# Changing a nanobody against ribonuclease VapC, one residue at a time

The target, ribonuclease VapC from Actinomycetes: MTYLLDTNVLSETRKRNADPGVREWMSGTPLTAVHLSALTIGEVGRGITKVRTRGDGRQADVFAEWLDNVVETYADRIAPVTVDVARAWADQDLATRGSAVDQLIAATAKVHGWTVITRNTKDFEHTGVAVINPFTG

The starting binder, a 115-residue nanobody: QVQLQESGGGLVQAGGSLRLSCAVSGISISSSFGYWYRQAPGKQRELVAIIFDFGGTQYADSAKGRFTISRDNTKNTVYLQMDNLKPEDTAVYYCNANLRGRKYWGQGTQVTVSS

Structure prediction before any mutation:
Amino acid sequence: MTYLLDTNVLSETRKRNADPGVREWMSGTPLTAVHLSALTIGEVGRGITKVRTRGDGRQADVFAEWLDNVVETYADRIAPVTVDVARAWADQDLATRGSAVDQLIAATAKVHGWTVITRNTKDFEHTGVAVINPFTG
Amino acid sequence: QVQLQESGGGLVQAGGSLRLSCAVSGISISSSFGYWYRQAPGKQRELVAIIFDFGGTQYADSAKGRFTISRDNTKNTVYLQMDNLKPEDTAVYYCNANLRGRKYWGQGTQVTVSS
């Protein structure tokens, strides 16, 4: 079983008091089974930019260091947005909810046959991908 | 200056256990990920286990259920407990930390598992 984390699940993993279900799911899941989208790296990076722009440079540096560790950890398992992904995105049911990033994450998972790990399962309805919500709260 | 020092390797019979230690100086491990890699002769170095800055863990499939990564923030040390060892676990084991865009490696500790 191979998985693709959405941005919210990844962001949860950096918290000192992360949701117990997310923590247990991560500990119980093999390293090689877990993938990220390049778009998720970008979304987290934009969040760091927002923190820095509001003048919280020390906190932004802490988040940037965390993101560097994430990129190192998942190096060969960060999926790009390819032409095949873009075509799968174009073919999605127009009833699909969620942001463009959520839609592209679903398209990435569709192309590879991966299961999306997300808190917001409704955002992936009508995408045709398998979805798991690891959160307990 | 950041330094990592592995210890705890050695020769062990199949089915046995070893506990590796990685003593870290120059940075606090509580704010960084801890990593264990291994490299068998003639093979590429492979990631074995990660401990995240919040304390969560992940493992390579070959290690899951047999190995446990942990840390002691008061001793600034990362550990790898290896149980039910197999000859295919024979390798040099390295700890690693990545901080401020730089990777820090220890010298490695040899683990040899005899059948």

We number each chain sequentially, without an antibody numbering scheme. All the structures and binding effects here were computed, and none was measured.

The site was mostly helical. The binder's CDR1 and CDR3 met the target's helical stretch from E65 to T73. CDR2 reached the target's R14 to R16 and, with nearby framework residues, its M26 to L31. Each mutant was built on the current lead, the best design up to that point.

## 1. F to R at position 52

We would annotate F to R at position 52 as predicted to reduce affinity. In CDR2, the phenylalanine had rested against the target's M26, but the mutant could not be placed reliably. A long, charged side chain may have been unwelcome beside that methionine. We kept the starting design.

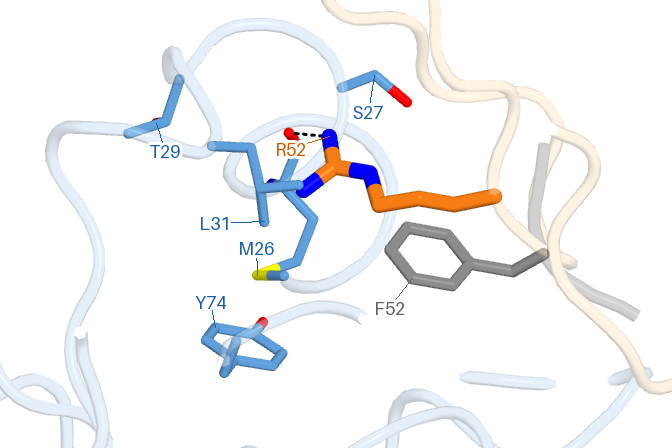
F to R at position 52, with the old side chain gray, the new one orange, and target residues M26, S27, T29, L31 and Y74 blue. Only one of the repeated predictions is pictured each time, with dashes for its possible hydrogen bonds; only those that persist from model to model count as bonds in the text.

## 2. D to N at position 53

Set against the current lead, the mutant with D to N at position 53 was a stronger predicted binder. Both versions of this CDR2 residue only grazed the target's R14 and W66, so the contacts did not explain why removing the charge helped. This mutant became the current lead.

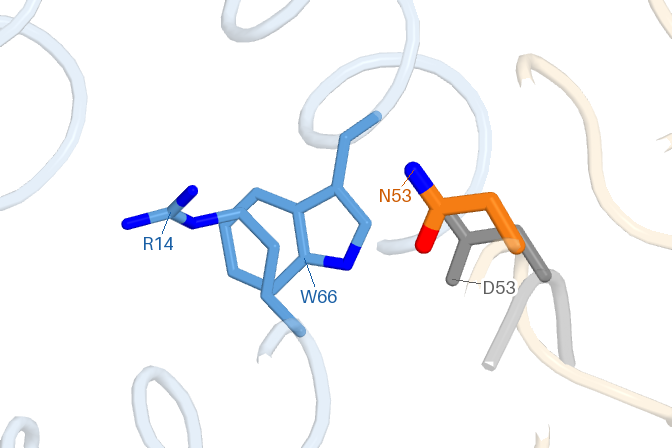
D to N at position 53, near the target's R14 and W66.

## 3. N to R at position 98

With N to R at position 98, the binder appeared to underperform the current lead in the prediction. The CDR3 asparagine had brushed the target's E65, N69 and E72. Despite those nearby acids, arginine gave no dependable bound structure, perhaps for lack of room. We dropped it.

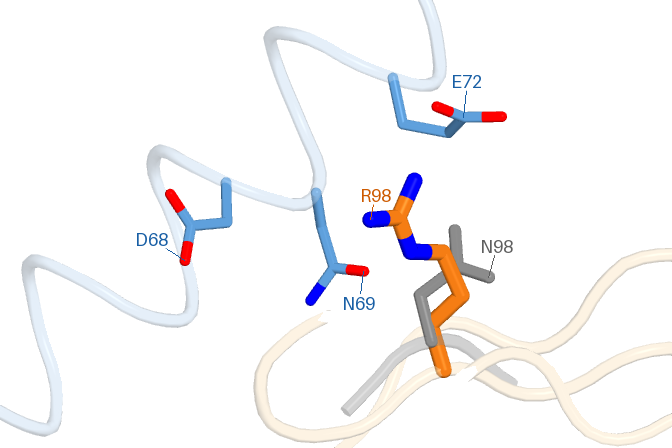
N to R at position 98, near the target's D68, N69 and E72.

## 4. F to Q at position 52

Changing F to Q at position 52 improved predicted target engagement. By now, the phenylalanine only skimmed the target's T13, M26 and Y74. Glutamine made a hydrogen bond to the target's W66, although the binder's T57 lost one to the target's S27. Given the arginine result, this spot seemed to favor a smaller, neutral polar group. We carried Q52 forward.

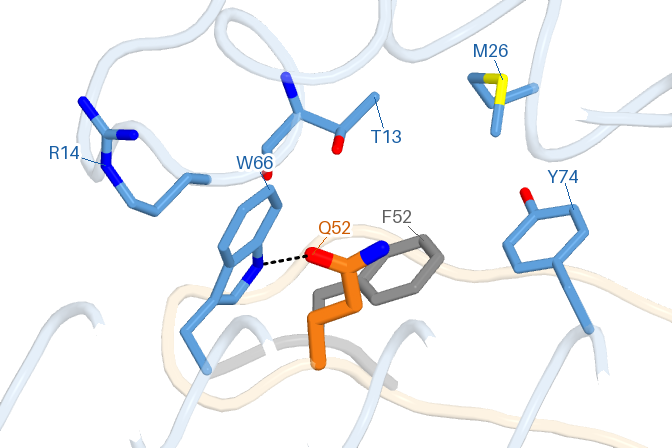
F to Q at position 52, among the target's T13, R14, M26, W66 and Y74.

## 5. F to L at position 54

With F to L at position 54, the binder was expected to bind less tightly. The CDR2 ring had lain against the target's K15 and R16, whereas leucine leaned on R14 and bonded backbone to backbone with R16. Other contacts appeared, but the binder's T57 and Y59 lost their backbone bonds to the target's S27 and L31. The loop had apparently shifted, and we kept F54.

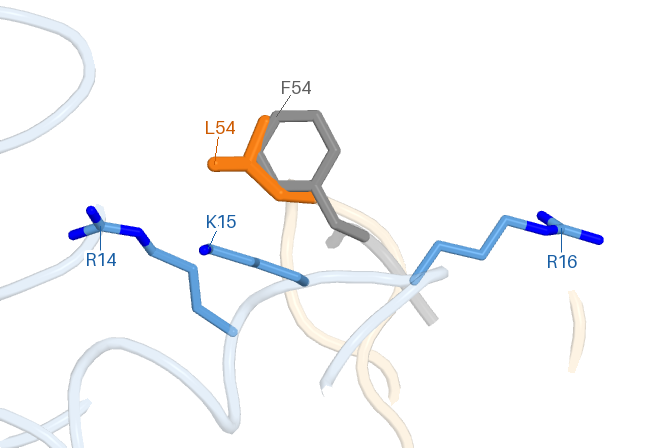
F to L at position 54, beside the target's R14, K15 and R16.

## 6. N to R at position 98

On the updated lead, N to R at position 98 earned a prediction of sharply reduced affinity. The binder's N98 now had a backbone hydrogen bond to the target's N69. Arginine gave that up for a salt bridge to the target's E72, apparently a poor exchange. The current lead stayed.

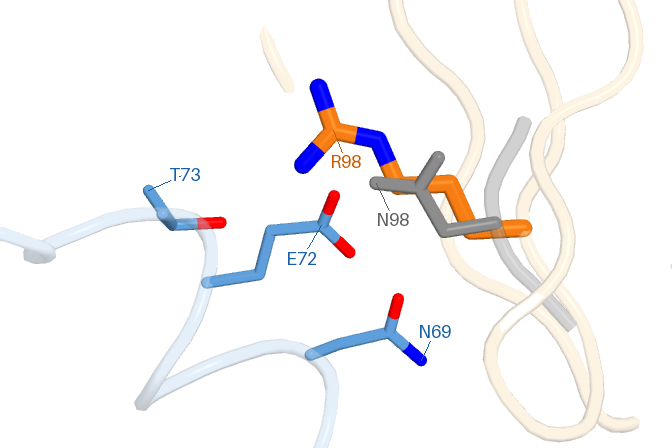
N to R at position 98, with the target's N69, E72 and T73.

## 7. N to P at position 98

The mutant with N to P at position 98 was a much weaker predicted binder than the current lead, and its placement was uncertain. Proline restricts the backbone and lacks an amide hydrogen, so it may have disrupted the bond to the target's N69. We retained asparagine.

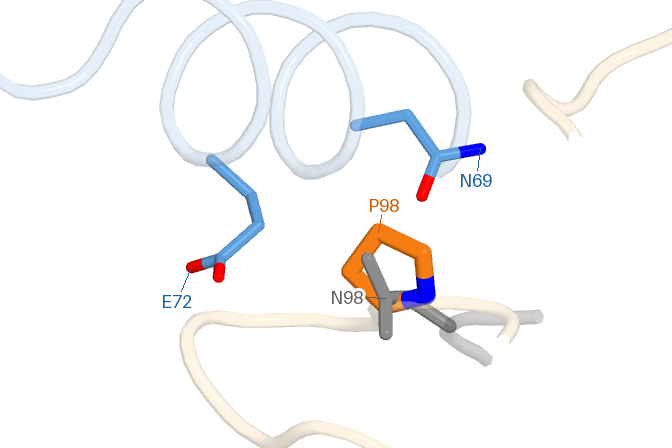
N to P at position 98, near the target's N69 and E72.

## 8. F to M at position 54

With F to M at position 54, the modelled binder fell far short of the current lead. Methionine left the target's K15 and R16 for R14, V62, F63 and W66. Despite a new backbone bond at G56, the binder's F33 lost the target's V70, and its L47 and I50 lost the target's L31. As with leucine, removing the flat ring seemed to unsettle distant contacts, so F54 stayed.

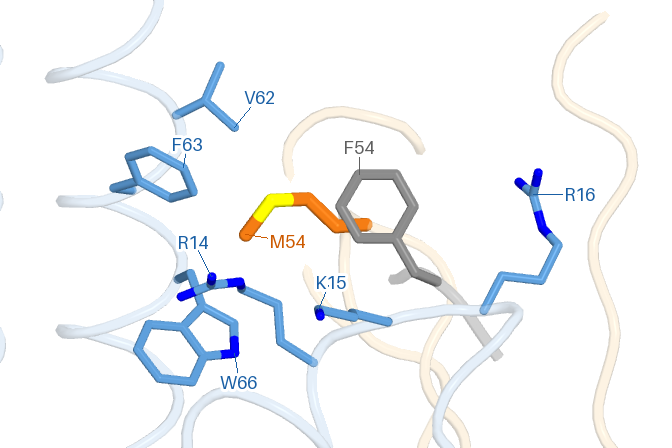
F to M at position 54, with the target's R14, K15, R16, V62, F63 and W66.

## 9. G to R at position 101

Changing G to R at position 101 greatly improved predicted engagement. The CDR3 glycine had made no lasting contact. Arginine reached the target's D68 and formed a salt bridge, probably helping because it added a charge pair without displacing an existing contact. This became the current lead.

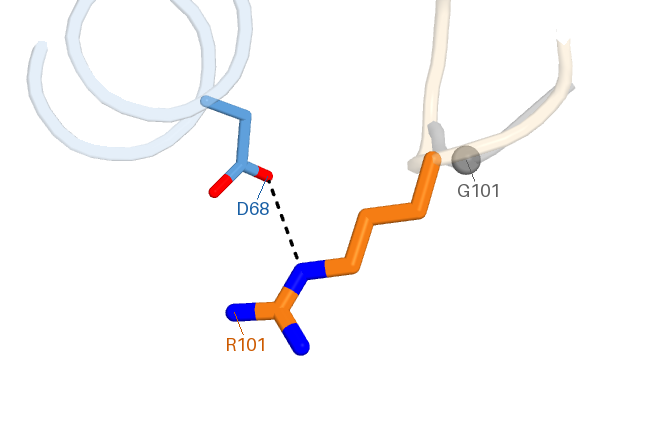
G to R at position 101, beside the target's D68.

## 10. N to R at position 98

With N to R at position 98, now alongside R101, the binder was expected to bind far less tightly. Again, a salt bridge to the target's E72 replaced the backbone bond to its N69. Charge pairing apparently could not make up for a disturbed backbone, and we discarded the change.

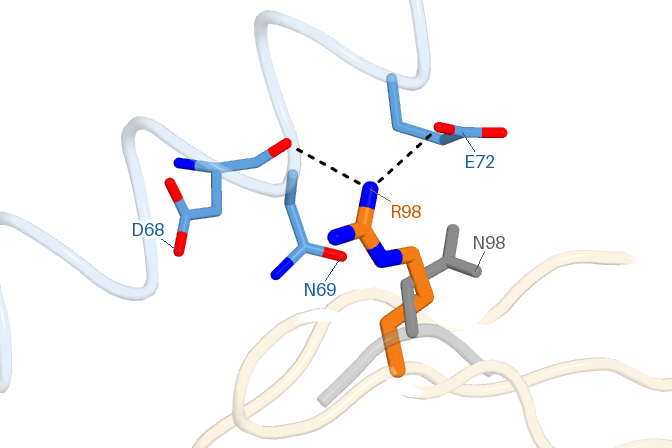
N to R at position 98, shown with the target's D68, N69 and E72.

## 11. Y to F at position 35

We would label Y to F at position 35 as strongly affinity-reducing in the prediction. The CDR1 tyrosine had hydrogen-bonded to the target's T73 and to the side chain and backbone of N69. Phenylalanine merely rested against E72 and T73. The binder's Y37 gained a bond, but its Q52 and F54 lost contacts. The missing hydroxyl was the likely cause, and we kept tyrosine.

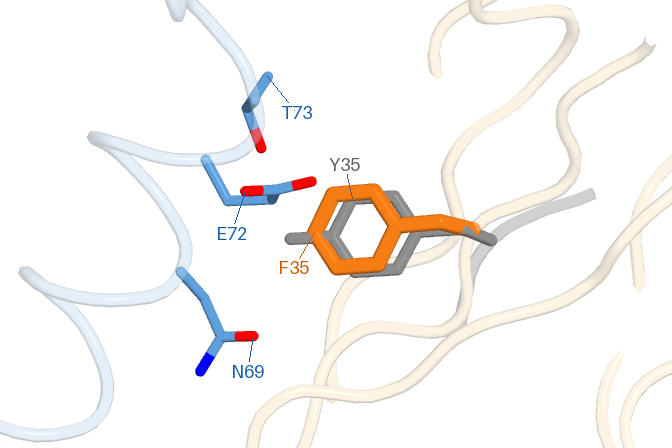
Y to F at position 35, facing the target's N69, E72 and T73.

## 12. G to E at position 56

Against the current lead, the mutant with G to E at position 56 was a far weaker predicted binder. The CDR2 glycine had hardly met the target's R23, and glutamate formed a salt bridge with it. Despite extra packing elsewhere, the binder's F54 and T57 lost backbone bonds to the target's R23 and S27. The charge pair may have pulled the loop out of position, and we left it out.

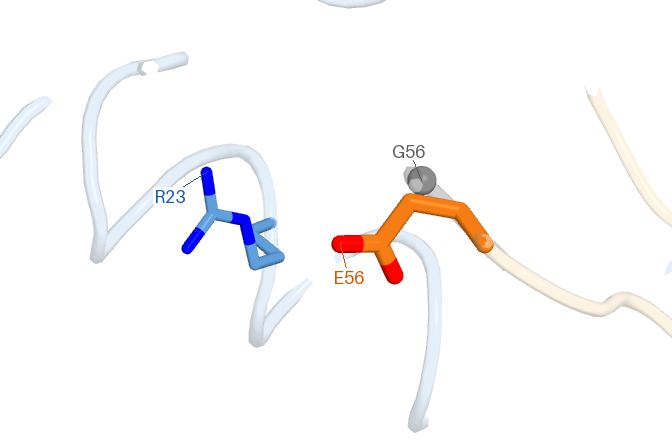
G to E at position 56, beside the target's R23.

## 13. F to Q at position 33

With F to Q at position 33, the binder appeared, by computation, to lag far behind the current lead. The CDR1 ring had covered the target's W66, N69 and V70, and without it no convincing complex emerged. Glutamine probably offered too little flat, nonpolar surface. We kept F33.

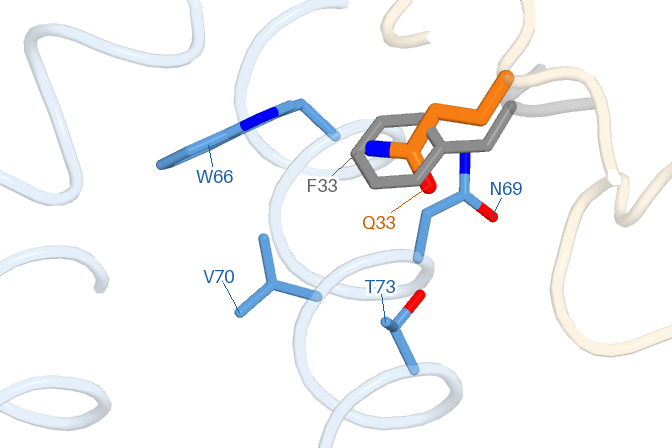
F to Q at position 33, facing the target's W66, N69, V70 and T73.

## 14. I to F at position 50

Changing I to F at position 50 left predicted engagement about the same. Both CDR2 side chains sat against the target's L31 and T73. Elsewhere, the binder's S31 gained a contact, F54 changed partners, and Y35 and L47 lost contacts, perhaps cancelling out. The current lead kept its isoleucine.

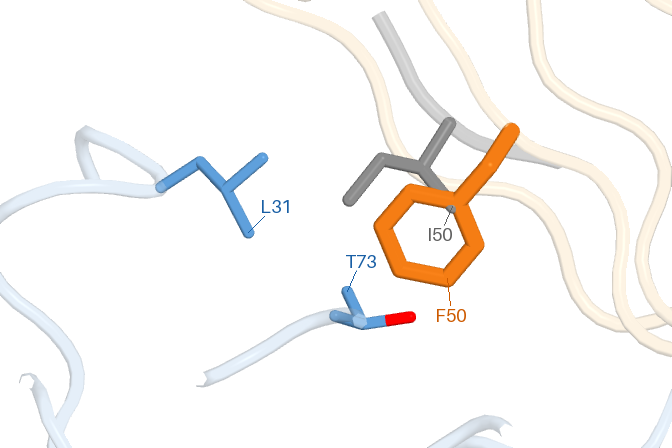
I to F at position 50, beside the target's L31 and T73.

## 15. F to L at position 33

With F to L at position 33, the binder was expected to bind much less tightly. As with glutamine, the mutant found no reliable position on the target. Leucine is hydrophobic, so the patch at the target's W66, N69 and V70 seemed to need the ring's size or shape too. F33 remained.

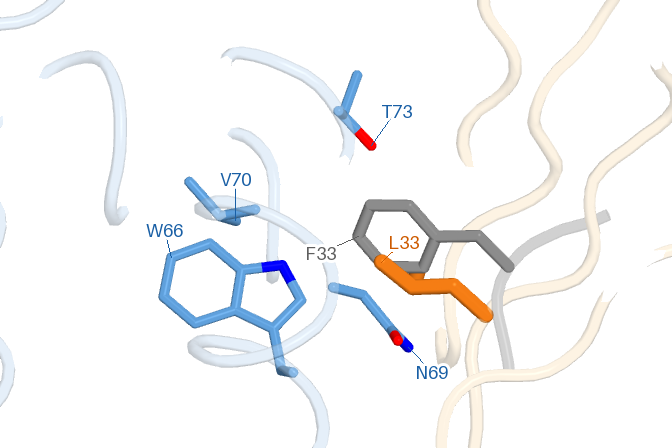
F to L at position 33, facing the target's W66, N69, V70 and T73.

## 16. G to V at position 56

We would annotate G to V at position 56 as predicted to enhance affinity. Where glycine had only brushed the target's R23, valine nestled against its T13 and M26, and the binder's G55 gained a backbone hydrogen bond to R23. Unlike glutamate, this compact, nonpolar side chain seemed to fill space without disturbing the loop. We kept it.

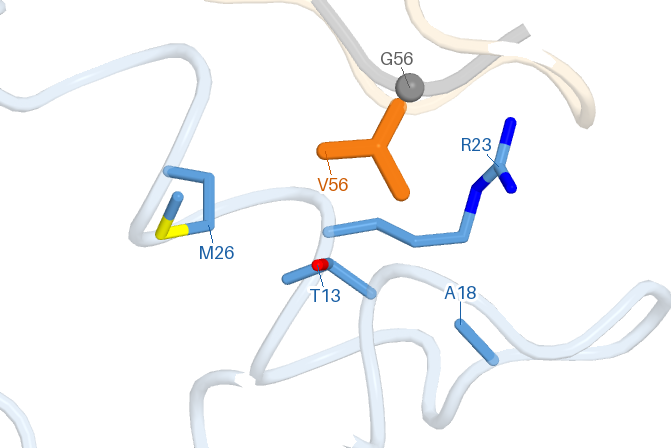
G to V at position 56, among the target's T13, A18, R23 and M26.

## What the predictions favored

The best design overall carried Q52, N53, V56 and R101. It was predicted to bind far better than the start, with a confidently modelled interface.

Its sequence: QVQLQESGGGLVQAGGSLRLSCAVSGISISSSFGYWYRQAPGKQRELVAIIQNFGVTQYADSAKGRFTISRDNTKNTVYLQMDNLKPEDTAVYYCNANLRRRKYWGQGTQVTVSS

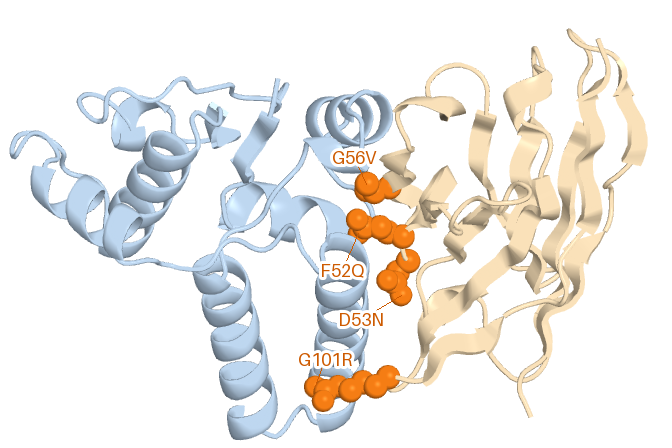
The final complex, with the target pale blue, the binder pale orange, and side chains that differ from the start as orange spheres.

Along the target's E65 to T73 helix, the predictions favored the binder's aromatic F33, the hydroxyl of Y35, N98 with its backbone bond, and a positive R101 opposite the target's D68. The binder's K103, never varied, paired with the target's E72.

In CDR2, they favored neutral, polar Q52, which finally bonded to the target's T13 and W66, along with N53, a ring at 54 and compact, nonpolar V56. Position 50 accepted either hydrophobic residue tried, while the binder's T57 and Y59 held the target's S27 and L31 through backbone bonds.

They argued against removing the rings at 33 and 54 or the hydroxyl at 35, and against arginine at 52 or 98, proline at 98 and glutamate at 56. A new salt bridge was favored only where existing backbone hydrogen bonds survived.